# Reading a minibinder interface, swap by swap

The starting design is a helical, 93-residue minibinder modelled against a DUF1795 domain-containing protein from Mesorhizobium.

Target: MRRIVLAFACILCSTALVQPKPWQHFGVKEFGFIFDVPPGFALSQRSDQGAAFEGERRAFLAVWGARLGKASFEAEIEHRMMQDEKDGWRLTYRRLTPKWASYSGIKEGQIRYVRAIKVCADRAALFTINYSRDEKVPYDPIVVGMVRSLRAEGC

Starting design: DKNMEKIEELLKDLLSDFYSDRLYFQTVFVIRRRVSPKGKKLFAEFLKIAKANRGKNKKRIGEDFDRAVSKAGLSEEDQKILRELARQVLDRQ

The two are predicted to dock like this:
């Protein structure tokens, strides 16, 4: 009986070892936000405002805080959309509210997804992820997870 | 790398506003991994000129850089990357 139980425990341990890698917690206290970094992204740069990460197949992720200027949150995000369009991104999705925004676009076989939230009245926290259009399906749930994880904390 | 450190320093100054912060991270990411040492040296020189001009003479600076990139014996990939990044930097000035 104990030997049979150990064999079943080993089988269960094998299945447990196949579980997805955990997301890594990230935050910038000075800008009052937190974020979770998806598995497969390794830190490549850090600054006082945030960090950038490299994924497989040269995927790019950056998450950072920024001070709002004279304009509303919405106006600041509209300027970013316009700048991305000037840089050749064709925006295919956008949602913009007083407290959060998301937009995405396509350029040269790449997808860019941007999420922004208003934090601390005078700041924004943002992430940008670039990945191959061919990887859209596996990235869709990753993007959802990143959107949910980007939150204000500690102003 | 001496040229990479200079590039990072100059980019922090040139791309310091709210709308340029992502471009800073992405430019450093691309230059470090995909641009040859000679290309980095040319880009560092370009950034020094751009900083010295404080947003003036952008067309001339861009044209001069395009010619320098064409004459430096760089790969096609180096040239494409450097031209695109230089344009993006100048557009933010």
């Amino acid at each position: 009986m104990r030997r049979i139980v150990l064999a079943f425990a080993c089988i269960l341990c094998s299945t447990a070892l196949v579980q997805p890698k955990p997301w890594q917690h990230f935050g910038v206290k000075e800008f009052g936000f937190i974020f979770d970094v998806p598995p497969g992204f390794a830190l490549s740069q850090r600054s006082d405002q945030g960090a950038a990460f490299e994924g497989e197949r040269r995927a790019f992720l950056a998450v950072w805080g920024a001070r709002l200027g004279k304009a509303s949150f919405e106006a600041e995000i509209e300027h970013r959309m316009m700048q991305d369009e000037k840089d050749g991104w064709r925006l295919t999705y956008r949602r913009l509210t007083p407290k959060w925004a998301s937009y995405s676009g396509i350029k040269e076989g790449q997808i860019r997804y941007v999420r922004a939230i208003k934090v601390c009245a005078d700041r924004a926290a943002l992430f940008t992820i670039n990945y191959s259009r061919d990887e859209k399906v596996p990235y869709d749930p990753i993007v959802v997870g990143m959107v949910r994880s980007l939150r204000a904390e500690g102003c | 790398d001496k040229n990479m450190e200079k590039i990072e320093e100059l980019l922090k100054d040139l791309l310091s506003d709210f709308y340029s912060d992502r471009l800073y991270f992405q430019t450093v990411f691309v230059i470090r991994r995909r641009v040859s040492p000679k290309g980095k040296k040319l880009f560092a020189e370009f950034l020094k000129i751009a900083k010295a001009n404080r947003g003036k003479n952008k067309k001339r600076i861009g044209e001069d850089f395009d010619r320098a990139v064409s004459k430096a014996g760089l790969s096609e990939e180096d040239q494409k990357i450097l031209r695109e990044l230089a344009r993006q930097v100048l557009d933010r000035q």

The binder's second helix lies across the target's strands and reaches a neighbouring target helix. Its fifth helix adds mostly polar contacts around target Asp87 and Lys107. All structures and binding effects here are computed estimates that only experiments could confirm.

## Tyr19Arg

Q: Binder Tyr19, in the second helix, hydrogen-bonds to target Glu76 and rests against His79 and Arg80. What happens with arginine?

A: Predicted binding is improved, making this the running best. Arg19 still touches target His79 and forms a salt bridge with Glu76, so complementary charge probably helps.

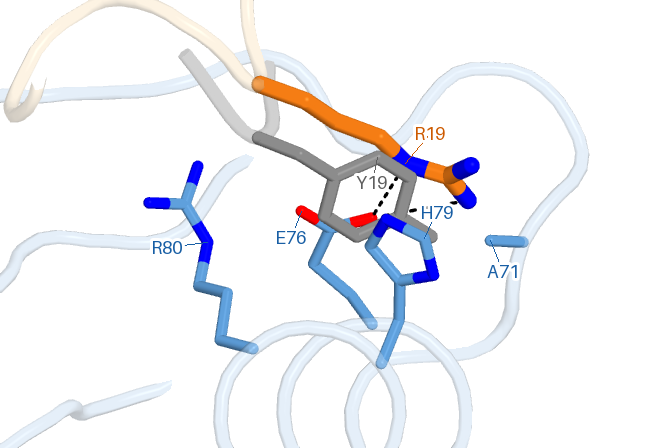
Tyr19Arg near target Glu76, His79 and Arg80, with the old side chain gray, the new one orange and target residues blue. Here and below, any dashes link polar atoms that lie close in one sampled model; the text goes by what most predictions agree on, which may be fewer bonds.

## Arg19Pro

Q: Binder Arg19 pairs with target Glu76. How does proline compare?

A: It ranks far lower, and Arg19 stays. No reliable placement emerges. Proline lacks both the charge and a backbone hydrogen-bond donor, so it may also disturb the helix.

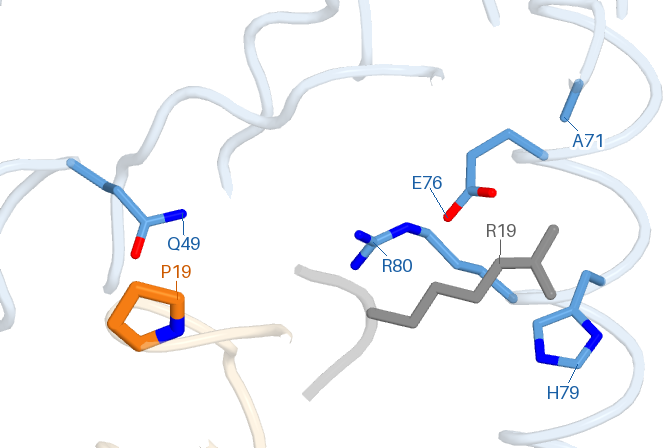
Arg19Pro laid onto the earlier pose, near target Glu76, His79 and Arg80.

## Phe25Gln + Arg87Glu

Q: Binder Phe25 covers a strand patch including target Ala51, Ala52 and Phe60, while binder Arg87, in the fifth helix, pairs with target Asp87. What if both change?

A: Predicted affinity decreases sharply, and neither swap is kept. The bound arrangement is uncertain. Lost nonpolar packing and charge repulsion are both plausible, but cannot be separated here.

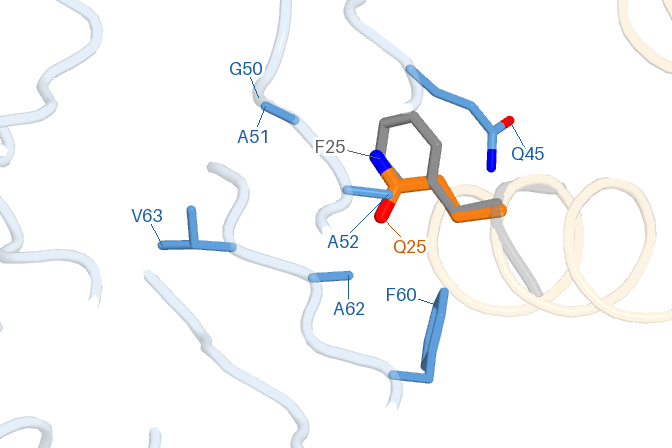
Phe25Gln laid onto the earlier pose, near target Gln45, Ala51, Ala52 and Phe60.

## Phe18Ser

Q: Binder Phe18 leans on target Arg67, and its backbone hydrogen-bonds to target Arg80. What does a small, polar serine do?

A: The swap is predicted to strengthen binding and joins the running best. The backbone bond remains while the Arg67 packing disappears. The ring seems dispensable, though these contacts do not explain the gain.

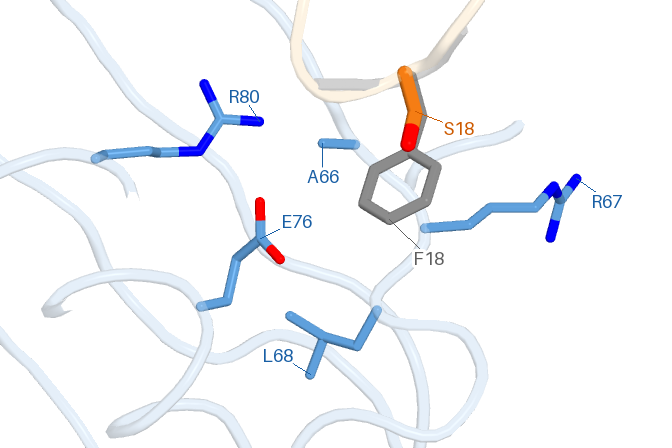
Phe18Ser beside target Ala66, Arg67 and Arg80.

## Phe25Val

Q: Binder Phe25 spreads over target Gln45, Ser47, Gly50, Ala51, Ala52 and Phe60. How does valine, also nonpolar, fare?

A: Predicted binding is greatly reduced, so Phe25 stays. Valine only grazes target Gln45, Ala52 and Phe60. This patch apparently needs the reach and broad face of a ring, and valine's branching also suits helices less well.

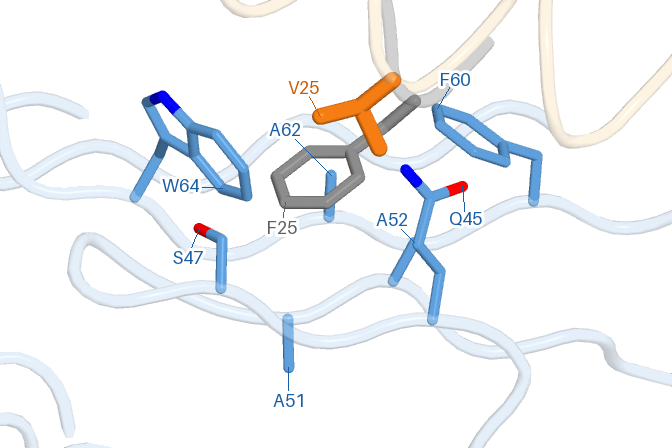
Phe25Val among target Gln45, Ala51, Ala52 and Phe60.

## Arg19Lys

Q: Binder Arg19 lies against target His79 and bridges to Glu76. What follows when lysine supplies the charge?

A: Predicted binding is essentially unchanged, and Arg19 is retained. Lysine keeps the salt bridge without the packing, suggesting that charge matters more here than shape.

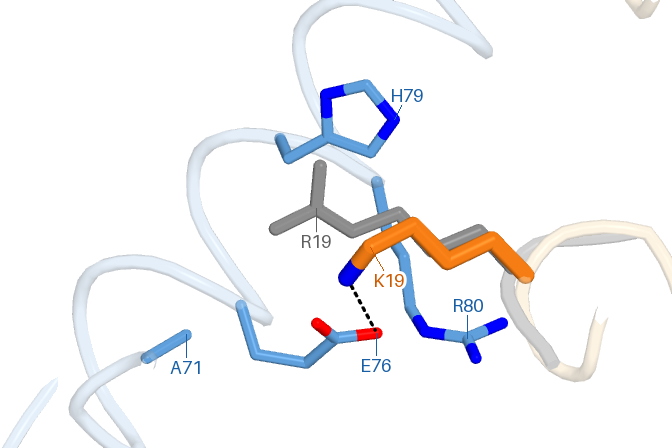
Arg19Lys near target Glu76, His79 and Arg80.

## Gln88Asp

Q: In the fifth helix, binder Gln88 sits against target Asp87. What is the effect of aspartate?

A: It is predicted to weaken binding and is dropped. Asp88 puts negative charge beside target Asp87, and binder Glu84 loses its salt bridge to target Lys107. Repulsion probably unsettles this part of the interface.

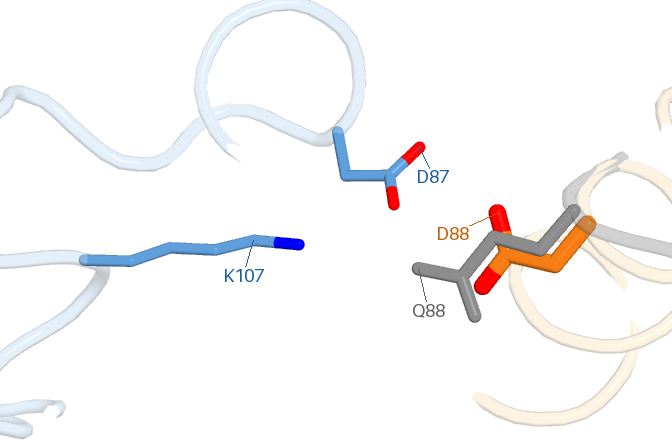
Gln88Asp with target Asp87 and Lys107.

## Arg33Gln

Q: Binder Arg33, in the second helix, forms a salt bridge with target Glu54. What if it becomes neutral glutamine?

A: The design ranks about level, leaving Arg33 in place. Gln33 hydrogen-bonds to the same glutamate, which may be an adequate substitute. Elsewhere, binder Asp21 loses its polar links to target Trp64 and Arg80.

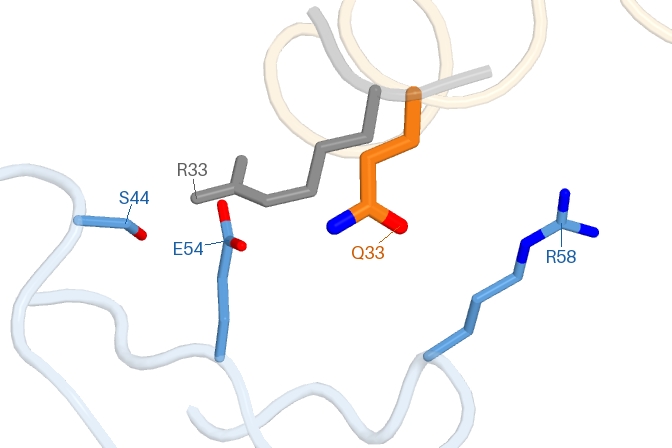
Arg33Gln near target Ser44, Glu54 and Arg58.

## Asp21Gln

Q: In the running best, binder Asp21 touches and hydrogen-bonds to target Trp64 and forms a salt bridge with target Arg80. How does glutamine compare?

A: Predicted affinity increases greatly, and Gln21 is carried forward. It stays against target Trp64 and hydrogen-bonds to Ser47 and Gln49. Stripping water from a charged aspartate beside that ring may have cost more than the salt bridge repaid.

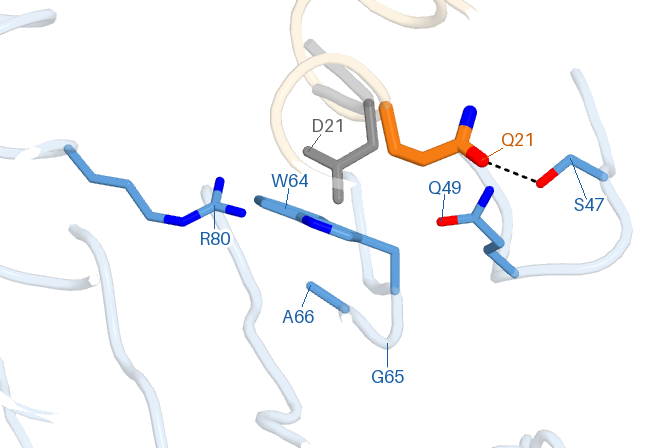
Asp21Gln among target Ser47, Gln49, Trp64 and Arg80.

## Arg19Asp

Q: Binder Arg19 still contacts target Glu76 and His79. What does reversing its charge do?

A: The swap is predicted to destabilize the complex and is set aside. Asp19 hardly reaches target Glu76 or Arg80, and distant binder Arg92 loses its bridge to target Asp87. A short acid is probably a poor partner for Glu76.

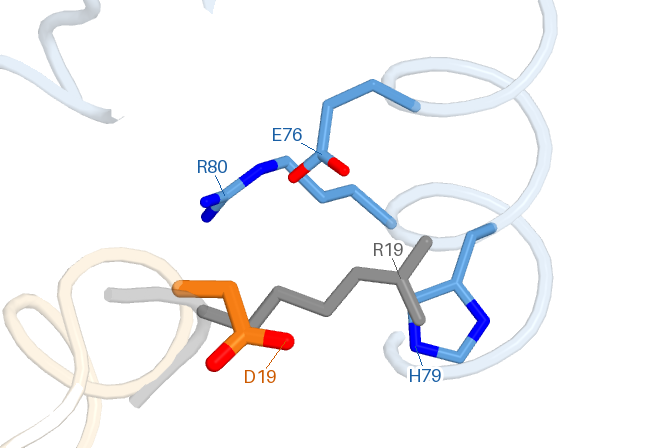
Arg19Asp near target Glu76, His79 and Arg80.

## Lys80Arg

Q: Binder Lys80, in the fifth helix, pairs with Glu108 on a target loop. Where does arginine rank?

A: About the same, so Lys80 remains. The arginine makes the same salt bridge, suggesting that either positive side chain serves.

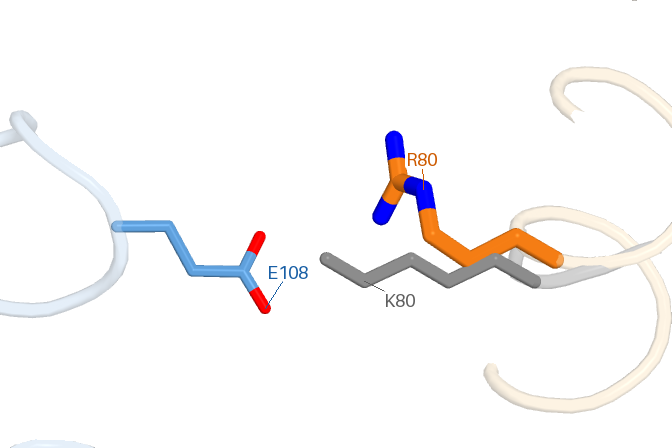
Lys80Arg beside target Glu108.

## Tyr24Lys + Gln26Glu

Q: Binder Tyr24 only brushes target Gln45, while binder Gln26 rests on target Phe60 and hydrogen-bonds to Arg112. What do these swaps do together?

A: The design ranks higher and becomes the running best. Lys24 remains peripheral. Glu26 keeps the Phe60 contact, forms a salt bridge with target Arg112 and hydrogen-bonds to Asn130, while binder Arg19 loses its bridge to target Glu76. The new charge pair looks attractive, but this design alone cannot assign credit to either swap.

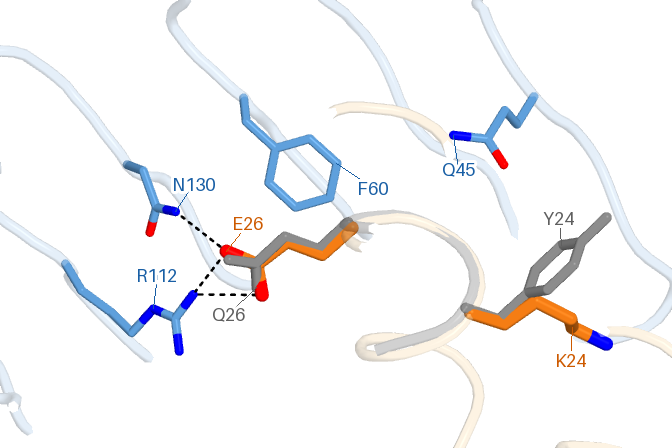
Tyr24Lys + Gln26Glu with target Gln45, Phe60, Arg112 and Asn130.

## Glu26His + Arg87Lys

Q: Binder Glu26 engages target Phe60, Arg112 and Asn130, and binder Arg87 pairs with target Asp87 near Lys86. What happens with histidine and lysine?

A: Predicted affinity holds about steady, and neither is adopted. His26 keeps only the Phe60 contact, and Lys87 stays near target Lys86 without bridging to Asp87. Binder Arg19 regains its bridge to target Glu76, which may offset the losses.

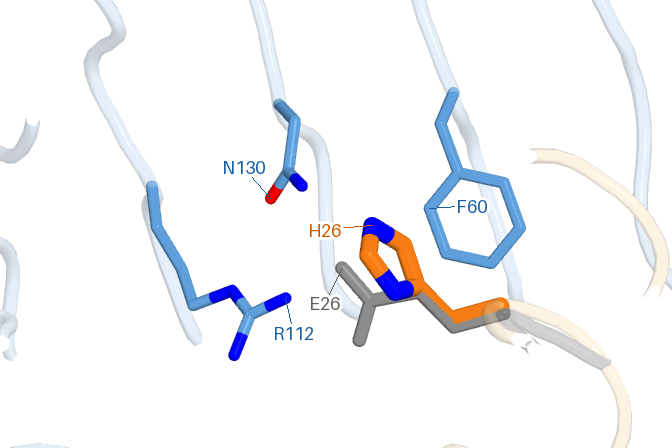
Glu26His near target Phe60, Arg112 and Asn130.

## Val28Ala + Val30Thr

Q: Binder Val28 touches target Gln45, whereas binder Val30 has no persistent target partner. What comes of shrinking one and making the other polar?

A: Predicted binding is about unchanged, and both valines stay. Ala28 scarcely meets target Gln45, and Thr30 gains no lasting contact. Both positions appear marginal to the interface.

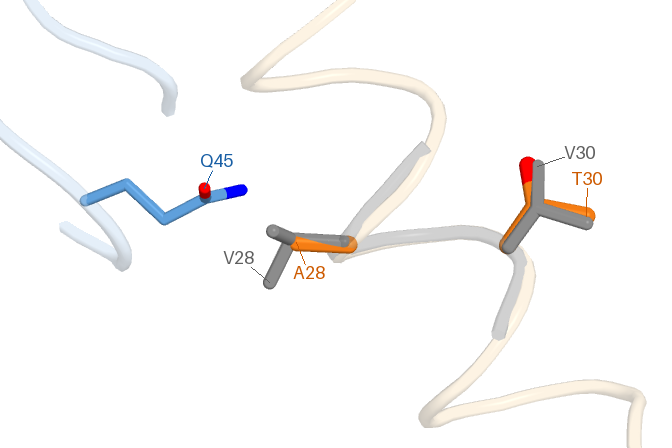
Val28Ala + Val30Thr with target Gln45.

## Glu26Gln

Q: Binder Glu26 bridges to target Arg112 and hydrogen-bonds to Asn130. What if glutamine returns while binder Lys24 remains?

A: The design ranks alongside the running best, which keeps Glu26. Gln26 rests on target Phe60 and hydrogen-bonds to Arg112, so the negative charge appears optional. This hints that Tyr24Lys contributed to the earlier gain, although its faint contact does not show how.

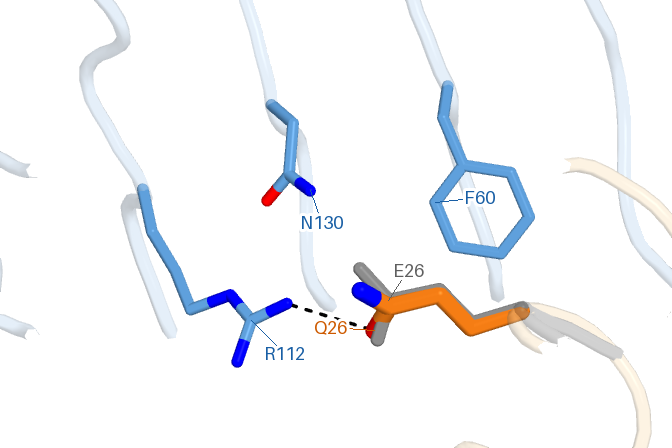
Glu26Gln near target Phe60, Arg112 and Asn130.

## Gln21Val

Q: Binder Gln21 now hydrogen-bonds to target Ser47 and lies against Trp64. What does nonpolar valine do there?

A: Predicted affinity is little changed, and Gln21 stays. Valine touches target Gln49 and Trp64 without the hydrogen bond, and binder Arg19 again bridges to target Glu76. The large gain from Asp21Gln therefore probably owes more to removing the charge than to adding hydrogen bonds.

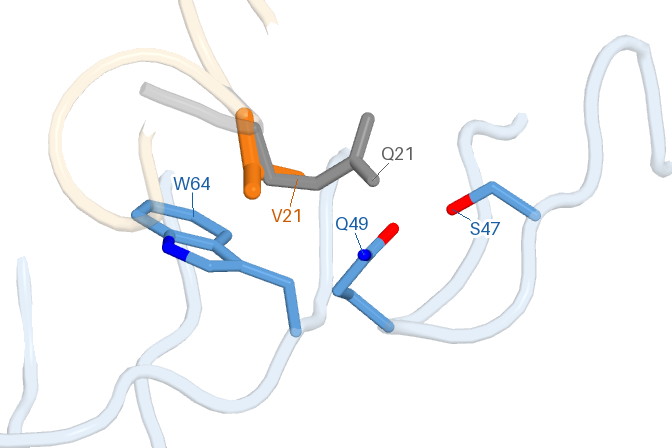
Gln21Val among target Ser47, Gln49 and Trp64.

## The resulting design

The overall best carries Phe18Ser + Tyr19Arg + Asp21Gln + Tyr24Lys + Gln26Glu. It ranks far higher than the start, with a confidently predicted interface.

Final design: DKNMEKIEELLKDLLSDSRSQRLKFETVFVIRRRVSPKGKKLFAEFLKIAKANRGKNKKRIGEDFDRAVSKAGLSEEDQKILRELARQVLDRQ

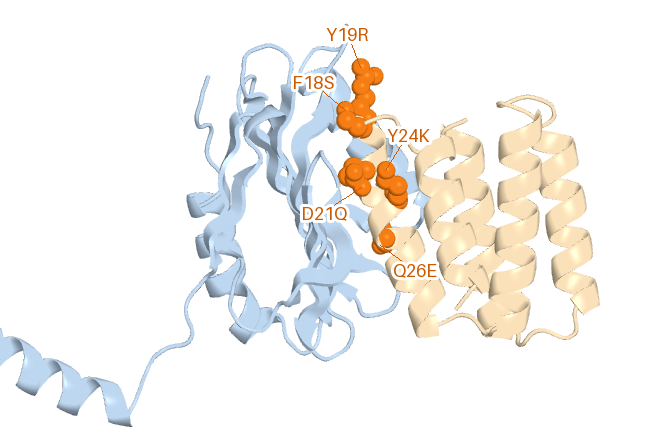
The whole final complex, with the target pale blue, the binder pale orange and side chains that differ from the start as orange spheres.

## What this target wants

The predictions favor a second helix anchored by a broad aromatic side chain at binder position 25, covering the target strands around Ala51, Ala52 and Phe60. They favor a neutral residue at 21 beside target Trp64, arginine or lysine at 19 near target Glu76, and serine over phenylalanine at 18. Binder position 26 accepts glutamate or glutamine facing target Arg112, with Lys24 present.

Binder Arg22 pairs with target Asp84, and binder Phe29 lies on target Phe60, though neither is tested by a swap. Binder positions 28, 30, 33 and 80 tolerate the changes tried.

The predictions argue against shrinking binder Phe25, putting proline at 19, and placing aspartate at 19, 21 or 88, where it meets a target acid or the ring of target Trp64.